# A Nanobody Against Glucose-1-Phosphate Thymidylyltransferase

An alanine, with only a methyl group for a side chain, sat amid the larger residues of a helix on the target, glucose-1-phosphate thymidylyltransferase from the Nitrospinae/Tectomicrobia group. That helix and nearby loops formed the site for a nanobody binder. All structures, and all verdicts on whether binding rose, fell or held, came from computation rather than measurement.

Target sequence: MSVTAATAYFLRLAEFPHRELFDGLAHVWEAVRDLEAFTQCLVEEPGLPEGTESDLRGLRVEDGLIASEGLFLAKRRFRVARAGVRIEVGVRIEPGVVVKGPSVLCAGAELRHGAYLRGSCLIGPDAIVGHATEVKNSLFLNHADAGHFAYVGDSLLGAGANLGAGAKLANLQLRTEEEKRGKGKPRSIRIRVEGQSLDTGLRKFGAVVGDDAEVGCNAVTSPGTLLGPGCWVTPNANVPKGIYPPAHLIRSEASRVEVTPRPR

Starting nanobody: QVQLQESGGGLVQAGGSLRLSCAVSGIISSSLSVYWYRQAPGKQRELVAIILIGNRTLYADSAKGRFTISRDNTKNTVYLQMDNLKPEDTAVYYCNARDEDDKYWGQGTQVTVSS

The predicted pose of the binder on its target:
Amino acid sequence: MSVTAATAYFLRLAEFPHRELFDGLAHVWEAVRDLEAFTQCLVEEPGLPEGTESDLRGLRVEDGLIASEGLFLAKRRFRVARAGVRIEVGVRIEPGVVVKGPSVLCAGAELRHGAYLRGSCLIGPDAIVGHATEVKNSLFLNHADAGHFAYVGDSLLGAGANLGAGAKLANLQLRTEEEKRGKGKPRSIRIRVEGQSLDTGLRKFGAVVGDDAEVGCNAVTSPGTLLGPGCWVTPNANVPKGIYPPAHLIRSEASRVEVTPRPR
Amino acid sequence: QVQLQESGGGLVQAGGSLRLSCAVSGIISSSLSVYWYRQAPGKQRELVAIILIGNRTLYADSAKGRFTISRDNTKNTVYLQMDNLKPEDTAVYYCNARDEDDKYWGQGTQVTVSS
Repeated sequence: MSVTAATAYFLRLAEFPHRELFDGLAHVWEAVRDLEAFTQCLVEEPGLPEGTESDLRGLRVEDGLIASEGLFLAKRRFRVARAGVRIEVGVRIEPGVVVKGPSVLCAGAELRHGAYLRGSCLIGPDAIVGHATEVKNSLFLNHADAGHFAYVGDSLLGAGANLGAGAKLANLQLRTEEEKRGKGKPRSIRIRVEGQSLDTGLRKFGAVVGDDAEVGCNAVTSPGTLLGPGCWVTPNANVPKGIYPPAHLIRSEASRVEVTPRPR
Repeated sequence: QVQLQESGGGLVQAGGSLRLSCAVSGIISSSLSVYWYRQAPGKQRELVAIILIGNRTLYADSAKGRFTISRDNTKNTVYLQMDNLKPEDTAVYYCNARDEDDKYWGQGTQVTVSS
């Protein structure tokens, strides 16, 4: 099994109703590349009814988004074509939530007060986007949970994975002077695999968090971090870019300050 | 400047075929995901097919088995091959191209399928 294959991270992928996102991928992070298009296909699935006025009670619909104004519980599956949002049975949404399209909320998914979904969000069955958690171009597999003011950008959360309060999956590398001035495209993220540098082709890529991994409160992962299933990341850890094996404890020592000239 | 130009539409009898083209200028088409949409009069625009940057293809159920999306890098063009056309395929067909930063639209090409 390749350490970059989806099955190295997502042991219960067969239980995910939209697992075909991963069909034919060489590297798990390619799902991040494909997620917007795939999510759009799911929203526009033929036979998915448009939400009626009754279905939408508690939701305000605008071009490209829905905003919750009260408690919402989905009694049936439907799309909100104007918003680009698909909602399955049992979805619960608290007030103060904004969901931009394309986004799919699978059966039983829960969006808690102040959650902000910035589009291309595929939220798996019974997964939780919690209070003030921000999500962008990311996948939550079954029961994945980011319960409190987390940032999940360009990332894949495995089944039963948990982000502690304030965890941040950083998705953008520090910019050079040229990139800040708008000259040239930002560099793609590269990952070292068995001594070889692989180009992900992604300029934005957060983390792959394997099934049942536990990411502690206020931990920060660097762009291009892949956590094997069942990993524990201790609170406040700084997790450098790279691949981490399954069922390992990941912690950082007290910081040691190093000062060097930055790349120009 | 990036531009998309659709062509290949027209009138065809039911059961016939058409090949739509989305010619891309100002950027290499292989750096884009390209979407085909269609919109019939009085109806909402619907997705037909997608070709992703890695050339993976996705199809709406209405297009599966009849339509094929492909990319020709030498001509910087994305195609939609439409076979076994039905009157319900009558619509204006649009290409839409995207990368991480930007989205681009073509002007559309009319497809009319007579019974």

Residues are numbered sequentially along each chain, not by an antibody convention. Each round altered the baseline, the best design up to that point.

## The helical face and the basic loop

The first round changed the binder's leucine 58 to methionine in CDR2, where leucine had rested against target Ala37 and Cys41. The variant seemed, in the model, to bind more strongly and became the baseline. Methionine kept those contacts and reached target Phe38, probably because its longer, flexible chain fitted this nonpolar patch more fully.

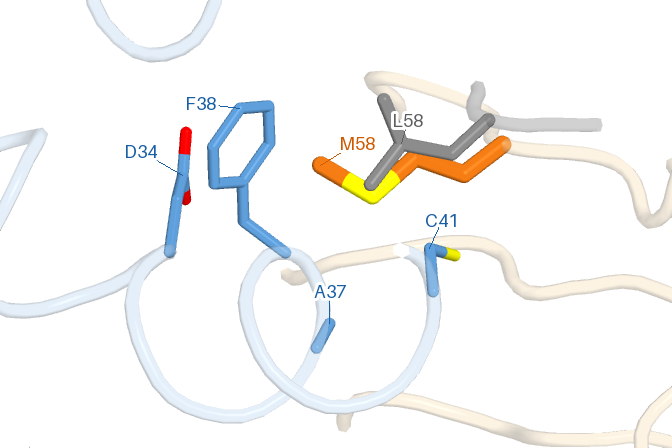
Leucine 58 to methionine beside target Ala37, Phe38 and Cys41, with the old side chain gray, the new one orange and target residues blue. Only one of the repeated predictions is pictured each time, with dashes for its possible hydrogen bonds; the text goes by what most predictions agree on, which may be fewer bonds.

The second round combined isoleucine 53 to valine in CDR2 with glutamate 100 to glutamine in CDR3. Isoleucine had touched target Arg33; glutamate had lain against target Leu202 and Arg203, with a salt bridge to Arg203 and hydrogen bonds to the backbone of Arg203 and Lys204. Introducing the pair was predicted to raise binding, and both were kept.

Valine still touched Arg33. Glutamine retained the backbone bonds and lay against Leu202 and Lys204, while the binder's Asp102 took up a salt bridge to Arg203. Position 100 apparently needed no charge, although neither substitution could be credited alone.

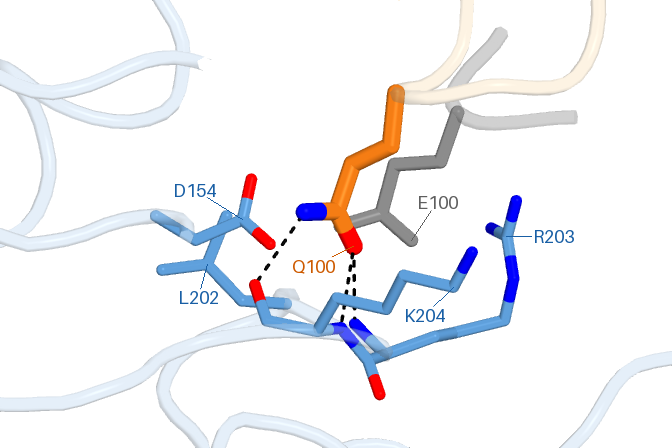
Glutamate 100 to glutamine near target Leu202, Arg203 and Lys204.

The third round changed lysine 103 to arginine in CDR3, where lysine had formed a salt bridge with target Glu36. Computed affinity was essentially unchanged, and the baseline stood. Arginine made the same bridge, suggesting that either positive side chain could serve.

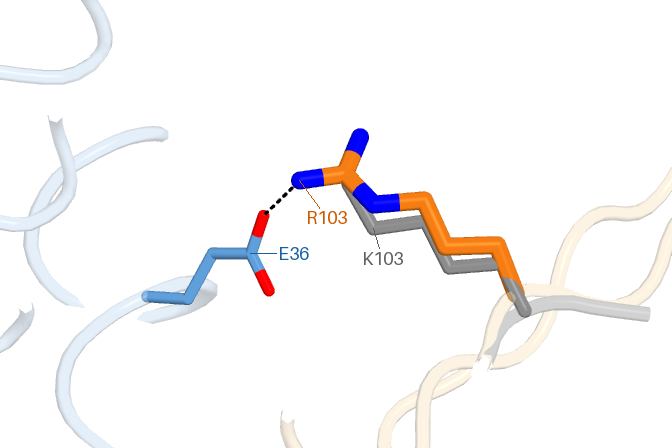
Lysine 103 to arginine opposite target Glu36.

The fourth round paired asparagine 55 to aspartate in CDR2 with glutamine 100 to methionine. Asparagine had no lasting contact, whereas glutamine bonded to the backbone of target Arg203 and Lys204. With both applied, predicted binding went down, and neither was kept.

Aspartate also made no lasting contact. Methionine spread across target Val32, Arg33, Leu202 and Lys204 but lost the hydrogen bonds. Extra nonpolar contact may have been a poor exchange for them, though the new charge at position 55 could also have mattered.

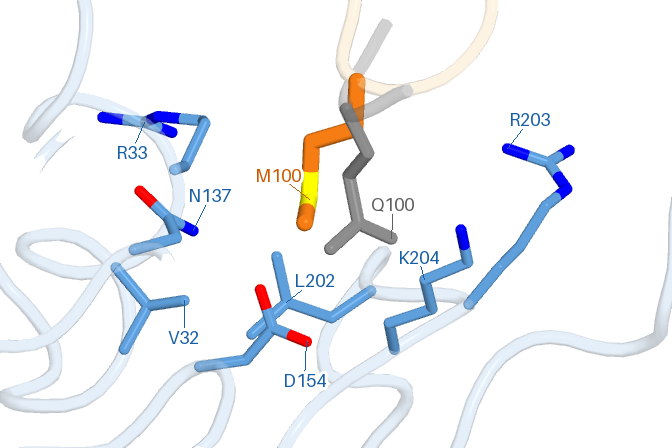
Glutamine 100 to methionine among target Val32, Arg33, Leu202, Arg203 and Lys204.

## Polar contacts around the helix

The fifth round made arginine 56 to methionine in CDR2 and aspartate 99 to asparagine in CDR3. Arginine had lain against target Glu20 and Phe38 and bonded to the Glu20 backbone. Aspartate had formed salt bridges with target Lys185 and Arg203, plus a backbone hydrogen bond to Arg203. The pair was predicted to reduce affinity greatly and was discarded.

Methionine preserved the packing without the hydrogen bond, and asparagine lost steady contact altogether. Removing charged anchors at separate parts of the site plausibly explained the drop, but their shares could not be separated.

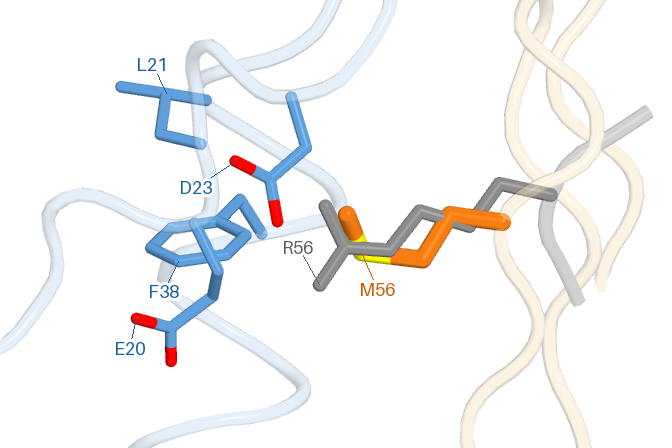
Arginine 56 to methionine near target Glu20, Leu21, Asp23 and Phe38.

The sixth round changed serine 33 to threonine in CDR1, where serine had no persistent contact. In the computed assessment, this binder outperformed the baseline and replaced it. Threonine only grazed target Ala37, and the binder's Met58 regained a contact with that alanine that had lapsed in the second round. The added methyl group may have settled the local packing, although such light contact explained little.

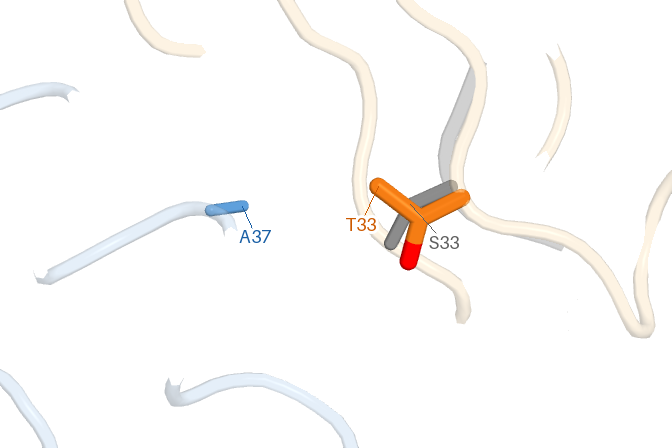
Serine 33 to threonine beside target Ala37.

The seventh round changed arginine 56 to lysine. In this baseline, arginine donated hydrogen bonds to the backbone of target Glu20 and Asp23. The variant appeared to bind about as strongly in the model, so arginine stayed. Lysine kept only the Asp23 bond, suggesting that a long, positive donor was sufficient.

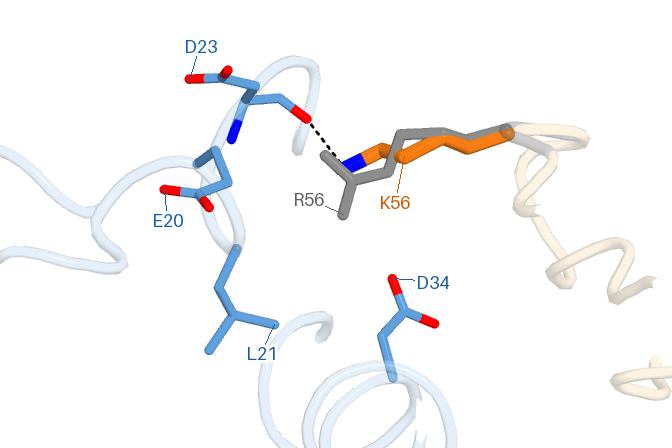
Arginine 56 to lysine near target Glu20, Leu21 and Asp23.

The eighth round joined glutamine 100 to glycine with aspartate 102 to glutamine. Gln100 had packed and hydrogen-bonded along target residues 202 to 204, and Asp102 had paired with target Arg203. Introducing both was predicted to lower binding sharply, and the baseline was retained. Neither new residue held a steady contact. CDR3 had probably lost much of its grip on the basic loop, though the cost of each substitution remained unknown.

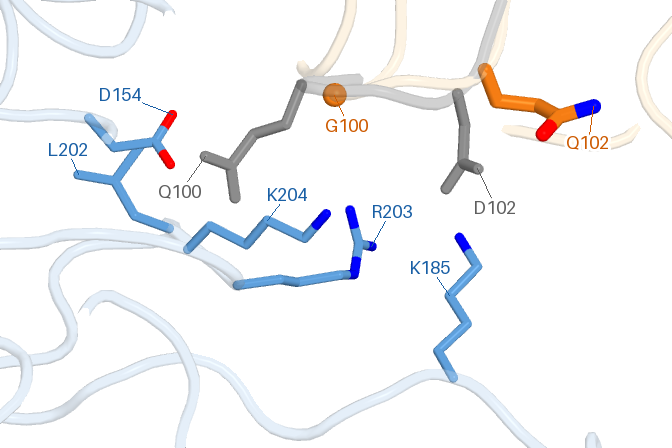
Glutamine 100 to glycine and aspartate 102 to glutamine near target Lys185, Leu202, Arg203 and Lys204.

## The helix around Asp34 and Glu36

The ninth round combined leucine 52 to tyrosine in CDR2 with arginine 98 to leucine in CDR3. Leu52 had rested on target Asp34, while Arg98 had both leaned on target Glu36 and formed a salt bridge with it. Together they lowered computed affinity and were dropped.

Tyrosine touched Asp34 and Ala37, while the binder's Met58 lost Ala37. Leu98 still touched Glu36 but could not pair with its charge. The missing bridge, crowding by the ring, or both could have been responsible.

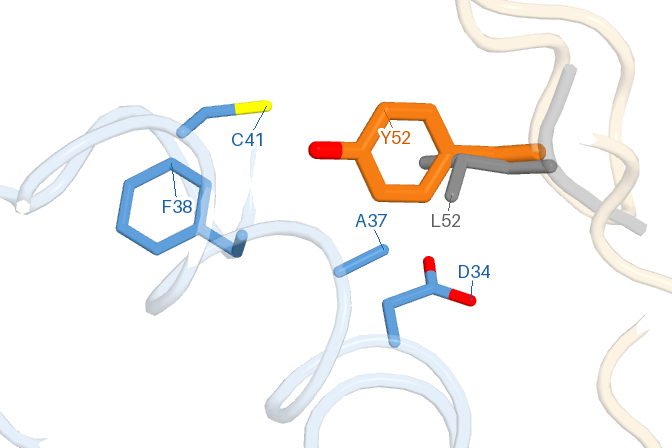
Leucine 52 to tyrosine near target Asp34, Ala37, Phe38 and Cys41.

The tenth round changed leucine 52 to glycine, again at the contact with target Asp34. Predicted binding went down, so leucine remained. Glycine made no lasting contact, and the binder also lost its Leu47 contact with target Glu44 and its Lys103 bridge to Glu36. The leucine side chain may have helped seat the binder along the helix.

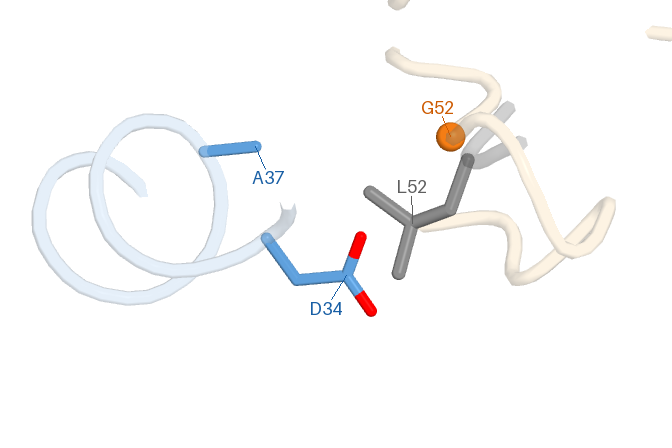
Leucine 52 to glycine beside target Asp34 and Ala37.

The eleventh round tried leucine 52 to isoleucine at the same Asp34 contact. In the modelled complex this was an affinity-reducing substitution, and it was not kept. Isoleucine touched both Asp34 and Ala37, but Met58 again lost Ala37. Since the isomers are the same size, shape probably mattered, with branching nearer the backbone disturbing neighbouring packing.

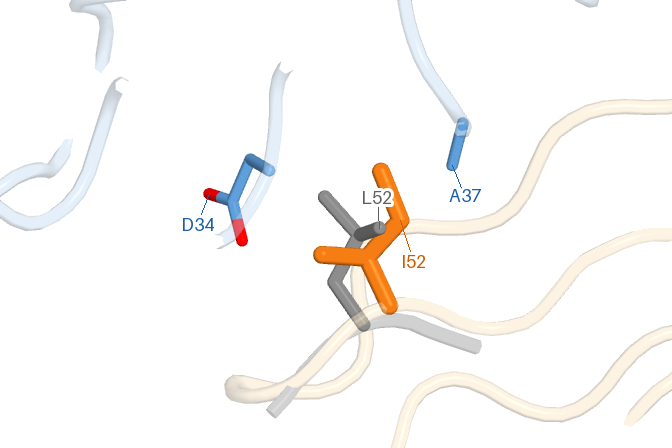
Leucine 52 to isoleucine beside target Asp34 and Ala37.

## Where CDR1 and CDR3 met the target

The twelfth round paired leucine 32 to tyrosine in CDR1 with lysine 103 to arginine. Leucine had no steady partner, and lysine bridged to target Glu36. This binder was computed to outperform the baseline, and both substitutions were carried forward.

Tyrosine formed a hydrogen bond with target Lys185, which lost its salt bridge to the binder's Asp99, and arginine maintained the Glu36 bridge. Because Arg103 alone had been neutral on an earlier baseline, the tyrosine's reach and hydroxyl group were the likelier cause, though tyrosine was never tested alone.

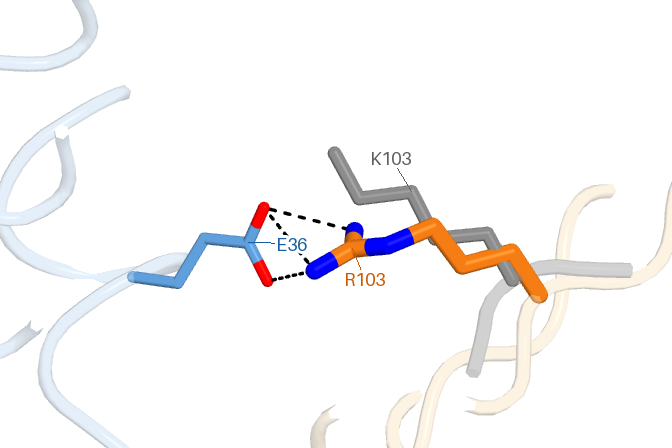
Lysine 103 to arginine facing target Glu36.

The thirteenth round changed tyrosine 35 to histidine in CDR1, where tyrosine had covered target Ala37. The variant seemed, by computation, to bind far less strongly and was set aside. Histidine still touched Ala37, although Met58 no longer did. A smaller, more polar ring may have covered the methyl group less well, but the contacts did not fully explain so large a loss.

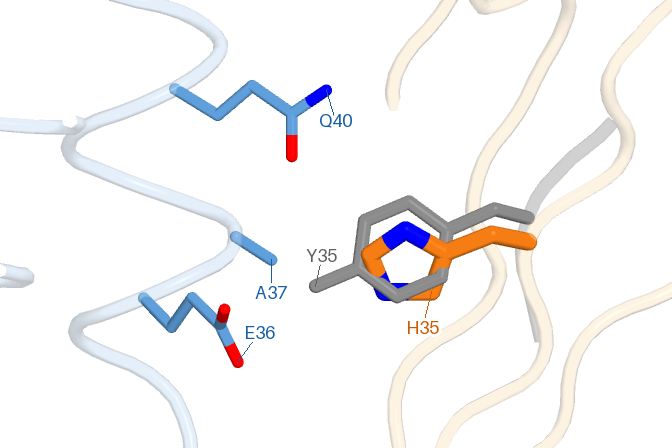
Tyrosine 35 to histidine near target Glu36, Ala37 and Gln40.

The fourteenth round changed glutamine 100 to leucine, at the residue that lay against target Leu202 and Lys204 and bonded to the backbone of Arg203 and Lys204. Introducing it was predicted to lower binding greatly, and glutamine stayed. Leucine touched only Leu202. Its side chain could form no hydrogen bonds, so this single substitution supported the inference, suggested earlier by methionine and glycine, that the position needed a polar group.

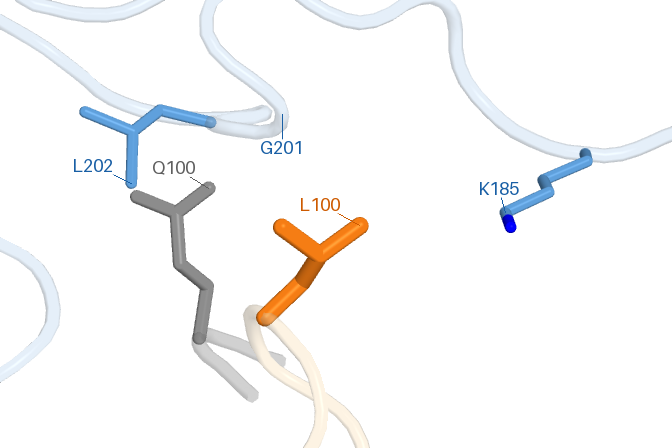
Glutamine 100 to leucine near target Lys185, Gly201 and Leu202, with the old binder laid onto the new pose.

## What the site asks of a binder

The best design came from the twelfth round and carried Tyr32, Thr33, Val53, Met58, Gln100 and Arg103. It was predicted to bind far better than the starting nanobody, with a confidently modelled interface.

Final nanobody: QVQLQESGGGLVQAGGSLRLSCAVSGIISSSYTVYWYRQAPGKQRELVAIILVGNRTMYADSAKGRFTISRDNTKNTVYLQMDNLKPEDTAVYYCNARDQDDRYWGQGTQVTVSS

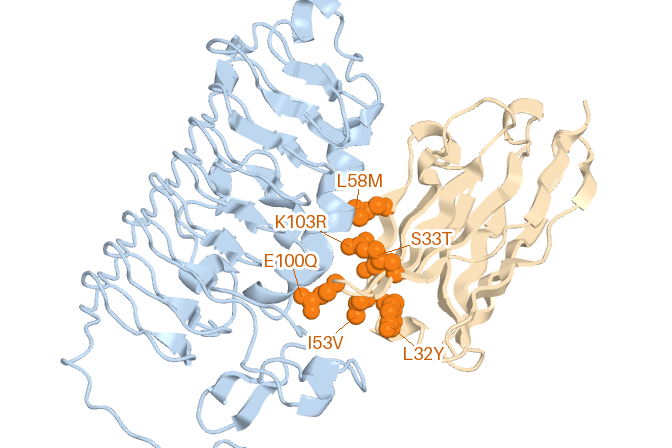
The whole final complex, with the target pale blue, the binder pale orange and side chains that differ from the start as orange spheres.

On the helix, the predictions favored close-fitting, largely nonpolar cover around target Ala37, Phe38 and Cys41, supplied by the binder's Tyr35, Ile50 and Met58, with Thr33 nearby and Leu52 against target Asp34. They favored positive side chains at binder positions 98 and 103, opposite Glu36, and arginine or lysine at 56, facing the backbone around Glu20 to Asp23.

At the basic loops, they favored glutamine at 100 to bond with the backbone of target Arg203 and Lys204, aspartates at 99, 101 and 102 to meet Lys185, Arg203 and Lys204, and probably tyrosine at 32 to reach Lys185. They weighed against histidine at 35, glycine or isoleucine at 52, and a nonpolar residue at 100. Removing the charge at 56, 98, 99 or 102 also looked unfavorable, though each was tested only alongside another substitution.